# Substitutions in a minibinder against acyl-coenzyme A thioesterase PaaI

Target, acyl-coenzyme A thioesterase PaaI: MMHAARLNADELANACARVMWDDDQASQRLGMTLDQIAPGTATISMAITPEMTNGHGTCHGGYIFTLADSAFAFACNSYNQRAVAQHCSVTYIAPAFEGDRLTAMASEISRRGRGGIYDIRITNQRGEHVAEFRGHSRTVKGTHLPQPDGES

Starting binder: LEARIRLVLLRAFVVAVYALNRSKRSKNPEFARRYYELYKEAEAFYLDVERRHDRGEFKSDELVARAEAKVAELERRYAELVAEAREAARQ

In silico complex, binder last:
Amino acid sequence: MMHAARLNADELANACARVMWDDDQASQRLGMTLDQIAPGTATISMAITPEMTNGHGTCHGGYIFTLADSAFAFACNSYNQRAVAQHCSVTYIAPAFEGDRLTAMASEISRRGRGGIYDIRITNQRGEHVAEFRGHSRTVKGTHLPQPDGES
Amino acid sequence: LEARIRLVLLRAFVVAVYALNRSKRSKNPEFARRYYELYKEAEAFYLDVERRHDRGEFKSDELVARAEAKVAELERRYAELVAEAREAARQ
């Protein structure tokens, strides 16, 4: 019987991310790349295309939010417990422009019971701070990978 | 060699899960069957490599490379099946 019990924490996070990514059309259609995954962390990047900009060449905030939300989702689901967004907030710090490459770095602030808190920092290719996002997650029933009963 | 064989195990596990999930979701019975068969093959390969790894059998570059080639084949077959299923759905 195949199950996740022998995976170490880094392997588990990797496997969960691969399974989630396989059918993540939203992230893939926007040209996101999953650059790094580890327990409670994820790094995702995206190039800003002309189709993402307004009439003044600045990136619409919704695309920045989506990038941060994707990084948040991968980070909070890295423990093989399905988790969903309960509350998200974003603060836009600087504009992004066509040709920029934005990197979202998600990190876990707290994970207790069914709840998790994550900070997602978005920077551009020059390391400038574009946005800050905070996600509050809640675990729900189910796993991404087969797991034996009583696995802790 | 150890890092490489652990990665083979991870890749095989993941492709088996991919195939099983698509087998459950497919509305086309022929593709559901084909996904399920690929899942069973990937699962059998994973369990074989796991058992051999537990016995310390992966002691040479050649043995690890063979395992790497097999999981790469399973991954390619999965990608091809997904592409074929998507094309059939457009008909």

All structures and binding outcomes here are computed predictions, and none has been measured experimentally.

## R6F, F13H and E50R

On binder helix 1, R6 forms a salt bridge with target E11, and F13 lies against target M2, H3, A4, L7 and L145. On helix 2, E50 pairs with target R6. The variant comes out far behind the starting baseline in the prediction. It cannot be placed reliably, perhaps because it removes salt bridges and makes a largely nonpolar contact more polar all at once.

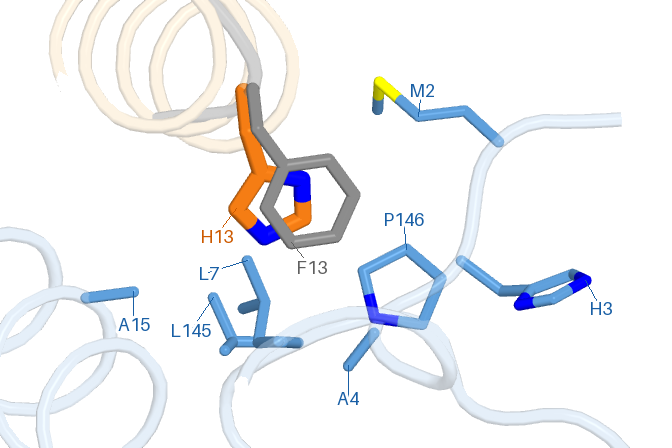
F13H laid onto the earlier pose near target M2, L7 and L145, with the old side chain gray, the new one orange and target residues blue. Only one of the repeated predictions is pictured each time, with dashes for its possible hydrogen bonds; the text goes by what most predictions agree on, which may be fewer bonds.

## Y78K

Binder Y78, on helix 3, rests against target D22 and hydrogen-bonds to it. With lysine here, the model rates binding less likely. K78 forms a salt bridge with D22, while binder Y18 trades its contacts with target R18 and V19 for a hydrogen bond to target D23. Charge pairing apparently cannot replace the ring's packing.

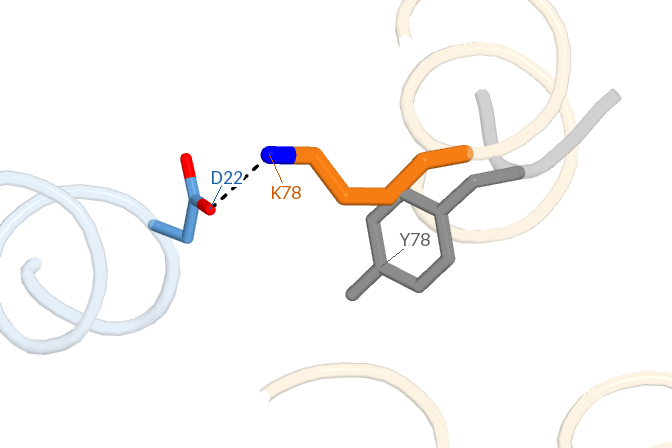
Y78K beside target D22.

## V14G, V17I and R22Q

Along binder helix 1, V14 touches target A15 and R18, V17 touches target V19 and P146, and R22 pairs with target D22 and D23. The prediction puts this variant far behind, with no dependable binding arrangement. Glycine removes packing and tends to weaken helices, and glutamine removes a charge; either could contribute.

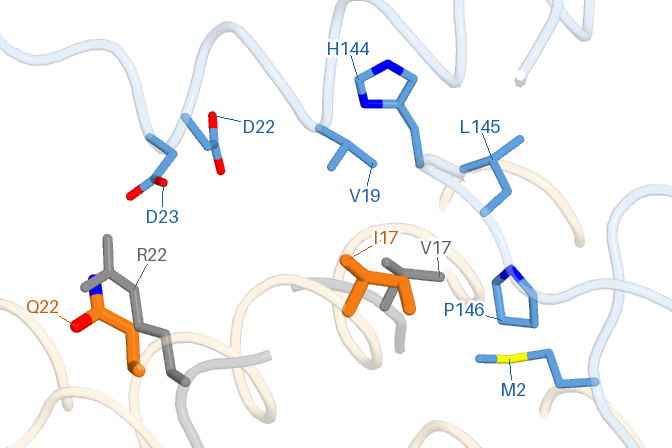
V17I and R22Q with target V19, D22, D23 and P146.

## L10F and V17L

Binder L10 lies against target E11, N14 and A15, and V17 against target V19 and P146. The pair comes out behind in the prediction. Both new residues keep those neighbors, and L17 adds target L145. However, binder F13 loses target H3 and A4, and binder V14 loses target A15, suggesting that the added bulk shifts the helix.

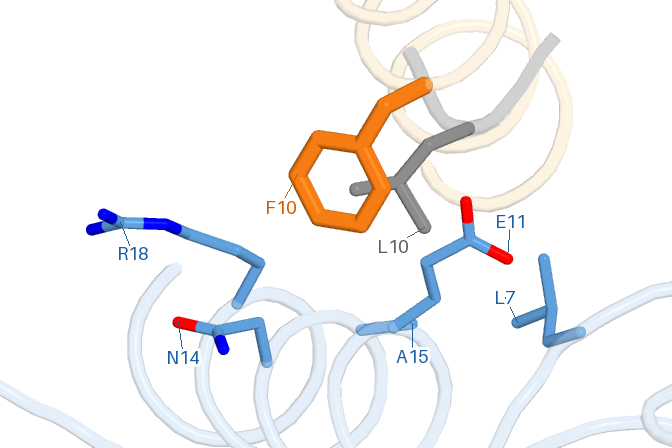
L10F among target E11, N14 and A15.

## R6Q and E43F

Binder R6 pairs with target E11, while E43, on helix 2, only grazes target M2. By the model, this variant is much less likely to bind. Its placement is too uncertain to read contacts from. The missing charge at position 6 is a plausible cause, though E43F may share responsibility.

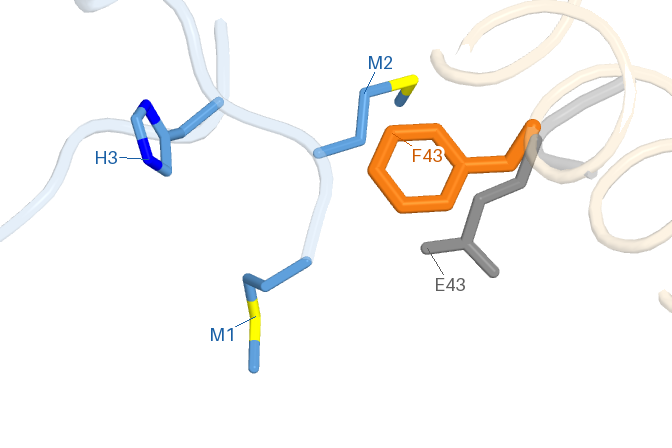
E43F laid onto the earlier pose near target M1, M2 and H3.

## R86M

Binder R86, on helix 3, just brushes target D23 and Q25. The prediction is about level with the baseline, which stays. M86 makes no lasting target contact, and binder R22 loses its salt bridge to target D23. Position 86 seems peripheral.

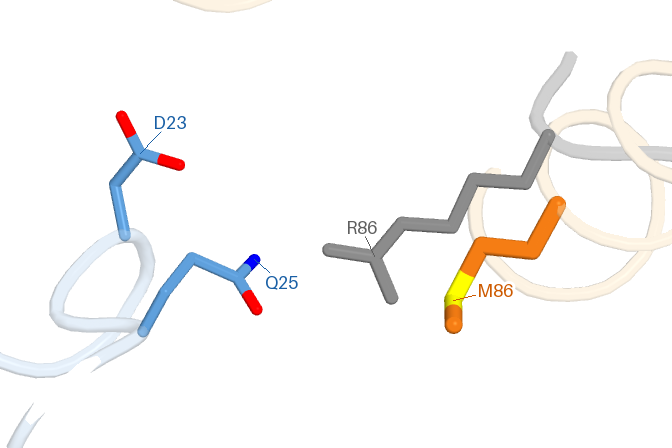
R86M near target D23 and Q25.

## Y18A

Binder Y18, on helix 1, covers target R18, V19 and D22 and hydrogen-bonds to the backbone of target R18. Alanine comes out ahead in the prediction and enters the baseline. A18 hardly reaches D22, but binder F13 gains target P146, and binder R22 gains a hydrogen bond to the target D22 backbone. Removing the ring may let the helix settle better.

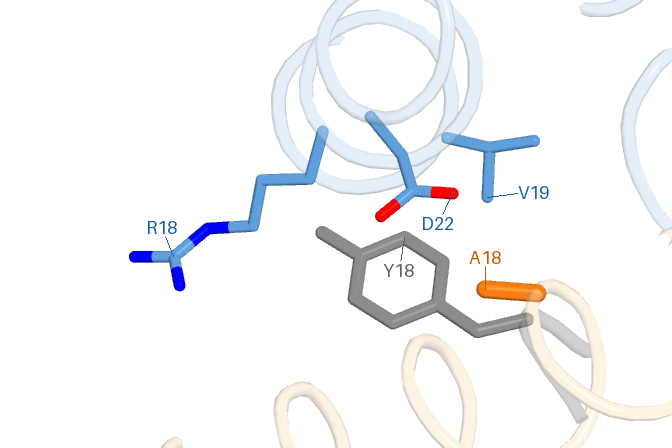
Y18A opposite target R18, V19 and D22.

## R22Y, R25A and Y46W

Binder R22 forms salt bridges with target D22 and D23, R25 pairs with target D23, and Y46, on helix 2, touches target M2. The model finds this combination far less likely to bind. Y22 hydrogen-bonds to D23, A25 falls out of contact and W46 stays on M2. Leaving the acidic patch without these arginines is the likeliest explanation.

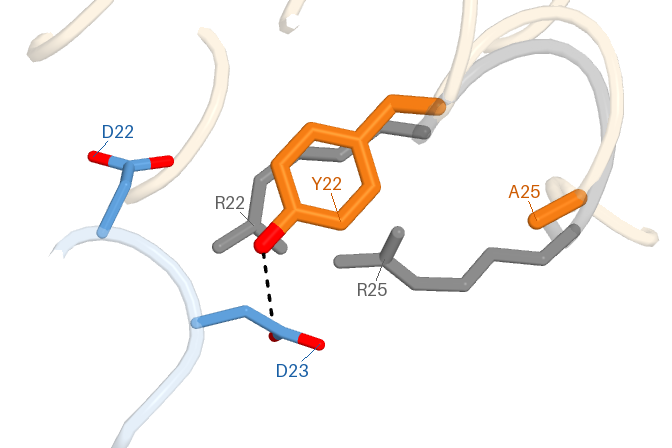
R22Y and R25A facing target D22 and D23.

## A18V and L47F

Binder A18 has only a glancing contact with target D22, as does L47, on helix 2, with target M1. Together the substitutions move ahead in the prediction, and both are kept. V18 packs against target V19 and D22, and F47 against target M1 and M2. Each plausibly fills spare room with nonpolar surface, but their contributions cannot be separated.

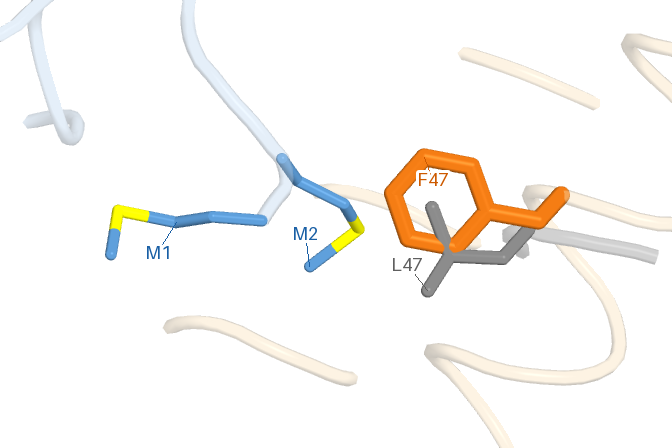
L47F beside target M1 and M2.

## V14L and D54V

Binder V14 sits against target A15 and R18, and D54, on helix 2, pairs with target R6. This variant falls far behind in the prediction. L14 keeps the same neighbors, but V54 leaves the interface, binder L10 loses target R18 and binder V17 loses target V19. The lost salt bridge, crowding at position 14, or both may be responsible.

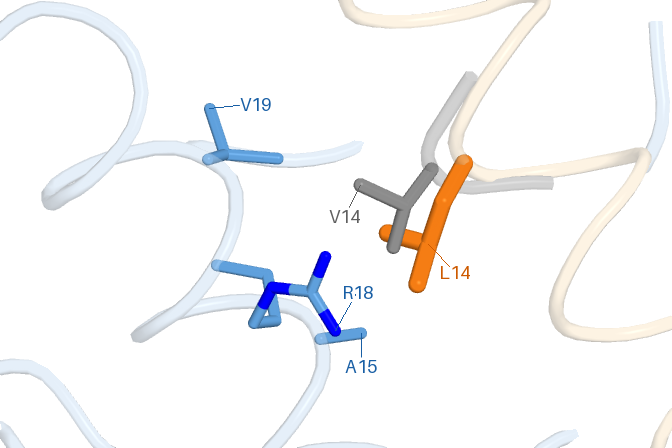
V14L among target A15, R18 and V19.

## L10F and Y78K

Binder L10 now touches target E11, A15 and R18, and Y78 still engages target D22. Predicted binding becomes much less likely. F10 moves to target N14 and A15, and K78 pairs with D22. Despite some new contacts elsewhere, binder F13 loses target A4 and P146, and binder D54 loses target R6, suggesting a less favorable seating of the binder.

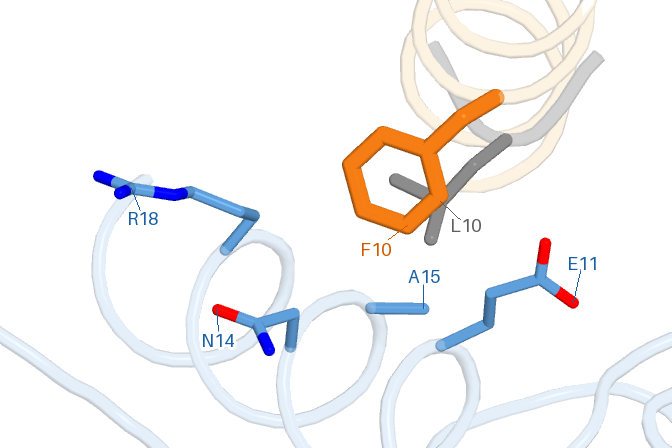
L10F with target E11, N14, A15 and R18.

## R6N, R22Q and E43R

Binder R6 pairs with target E11 and hydrogen-bonds to the backbone of target R6. Binder R22 holds target D22, and E43 now lies against target M2. The variant trails the baseline by a wide margin in the prediction. R43 keeps M2, but N6 and Q22 scarcely reach their acidic partners, probably because these amides are shorter and uncharged.

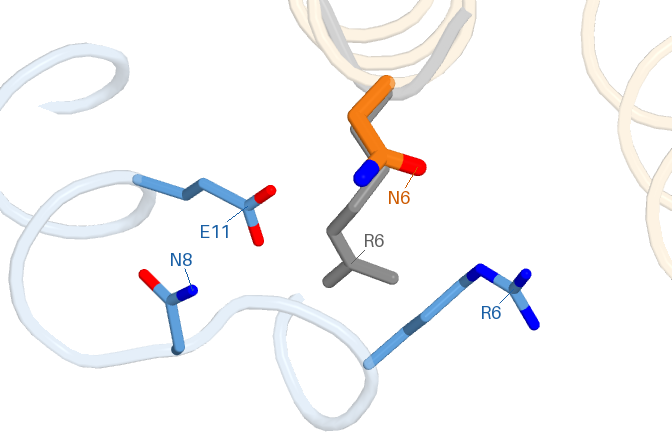
R6N near target R6, N8 and E11.

## L7F, R22E and F47Q

Binder L7, on helix 1, skims target R18, R22 pairs with target D22, and F47 covers target M1 and M2. By the model, this set is less likely to bind. F7 gains packing against R18, but Q47 loses the methionines and E22 brings negative charge close to target D22 and D23. Repulsion and lost packing likely outweigh the gain.

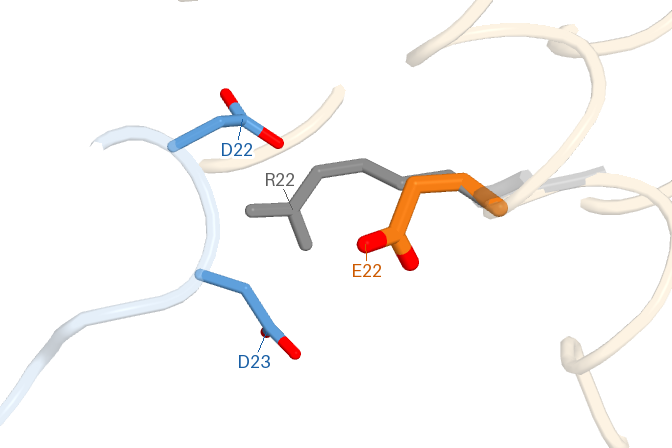
R22E next to target D22 and D23.

## V15L, R55N and R86K

Binder V15, on helix 1, and R55, on helix 2, have no persistent target contact, and R86 merely brushes target Q25. The variant comes out ahead in the prediction, and all three substitutions join the baseline. None of the new residues holds a target contact, although binder V14 gains target V19. The contacts do not really explain this result.

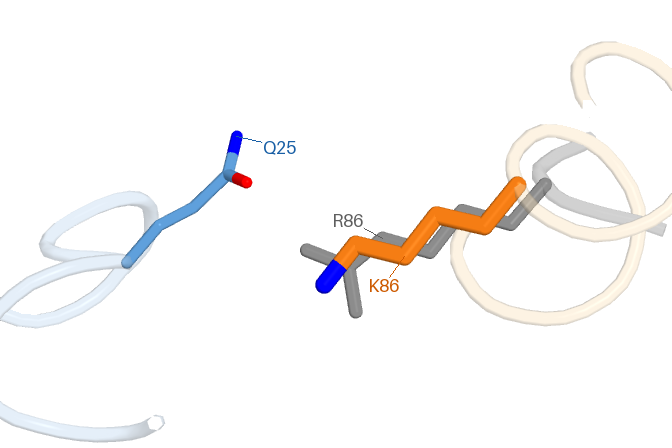
R86K near target Q25.

## V18S, Y46F and F47L

Binder V18 touches target V19 and D22, Y46 touches target M2, and F47 covers target M1 and M2. The prediction places the variant behind. F46 keeps M2, but S18 loses V19 and L47 hardly reaches either methionine. Thinner nonpolar packing at positions 18 and 47 is a reasonable explanation.

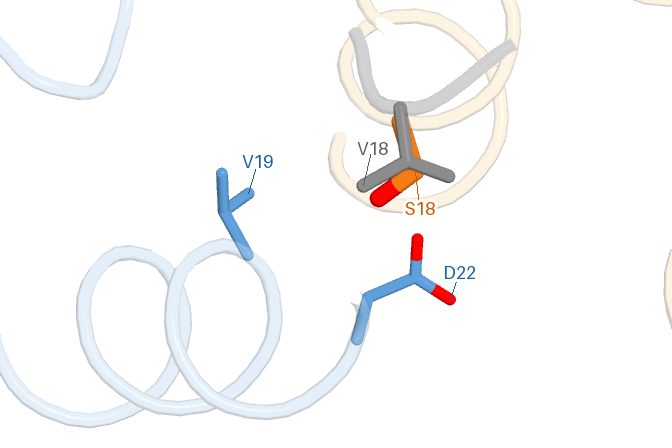
V18S beside target V19 and D22.

## F13E

Binder F13 nestles among target M2, H3, A4, L7, L145 and P146. Glutamate makes binding less likely, by the model. E13 retains only M2 and L145. A carboxylate probably suits this mostly nonpolar site poorly, and the side chain fills less of it.

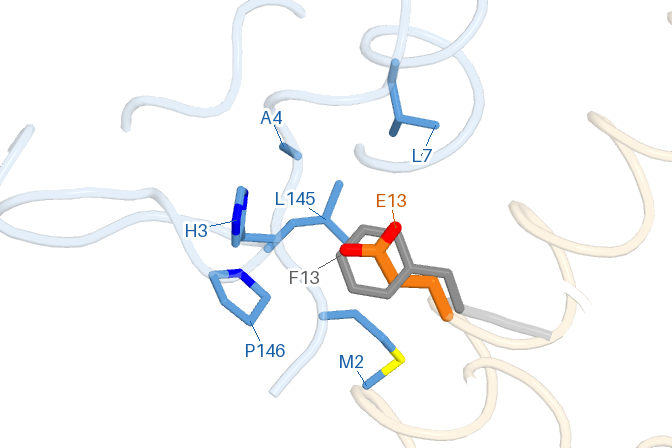
F13E among target M2, H3, A4, L7, L145 and P146.

## R6M, F13Y and Y39F

Binder R6 pairs with target E11, F13 fills the site between target M2, L7 and L145, and Y39, on helix 2, grazes target M2. The combination ends up far behind in the prediction. M6 scarcely meets E11, and F39 loses contact. Y13 hydrogen-bonds to the target A4 backbone but loses target H3. Loss of the charge at position 6 is again a suspect.

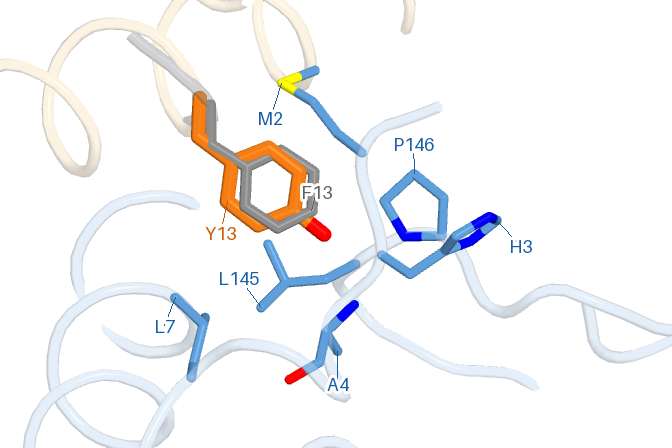
F13Y with target M2, A4, L7, L145 and P146.

## F13Y

Here the only substitution is at binder F13, whose ring contacts target M2, H3, A4, L7, L145 and P146. Tyrosine comes out behind in the prediction. It keeps all those neighbors and adds hydrogen bonds to the backbones of target A4 and P146, which may not repay the cost of burying a hydroxyl. The drop is smaller than in the preceding variant, suggesting that R6M, Y39F or both added to that loss.

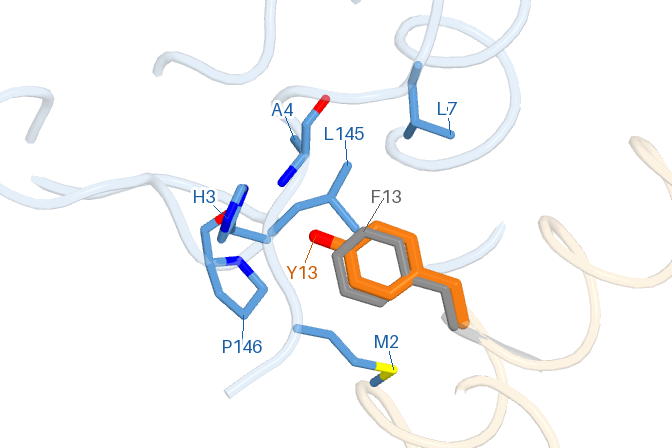
F13Y among target M2, H3, A4, L7, L145 and P146.

## The final design

The best design carries V15L, Y18V, L47F, R55N and R86K. It comes out far ahead of the start in the prediction, with a confidently modelled interface.

Final binder: LEARIRLVLLRAFVLAVVALNRSKRSKNPEFARRYYELYKEAEAFYFDVERRHDNGEFKSDELVARAEAKVAELERRYAELVAEAKEAARQ

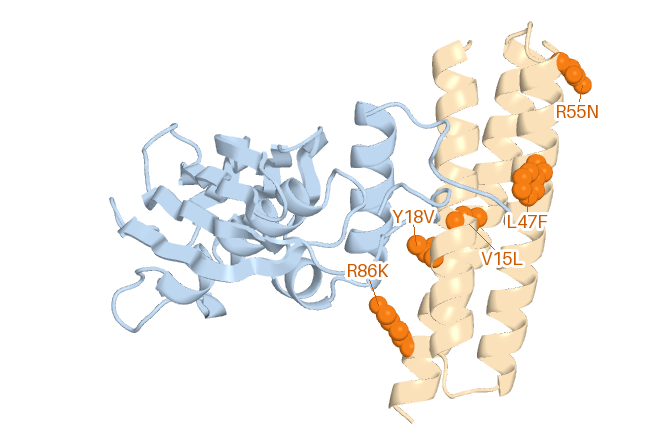
The whole final complex, with the target pale blue, the binder pale orange and side chains that differ from the start as orange spheres.

## What the predictions favor against PaaI

The predictions favor a nonpolar face on binder helix 1. Phenylalanine at position 13, between the target's N-terminal residues and its L145 and P146, does better than glutamate or tyrosine. Binder L10, V14, V17 and V18 follow the target helix from E11 to D22. Position 18 favors a compact side chain over tyrosine, and variants enlarging 10, 14 or 17 fall behind, though always with other substitutions present.

Around this face, the favored designs keep complementary charges: binder R6 for target E11, binder R22 and R25 for target D22 and D23, and binder E50 and D54 for target R6. This evidence also comes from combined substitutions. Aromatic binder residues complete the site, with Y46 on target M2, F47 on target M1 and M2, and Y78 on target D22.

The predictions argue against removing those charges, placing an acid beside target D22 and D23, or putting polar groups at binder position 13. A new hydrogen bond or salt bridge need not improve predicted binding, as F13Y and Y78K show.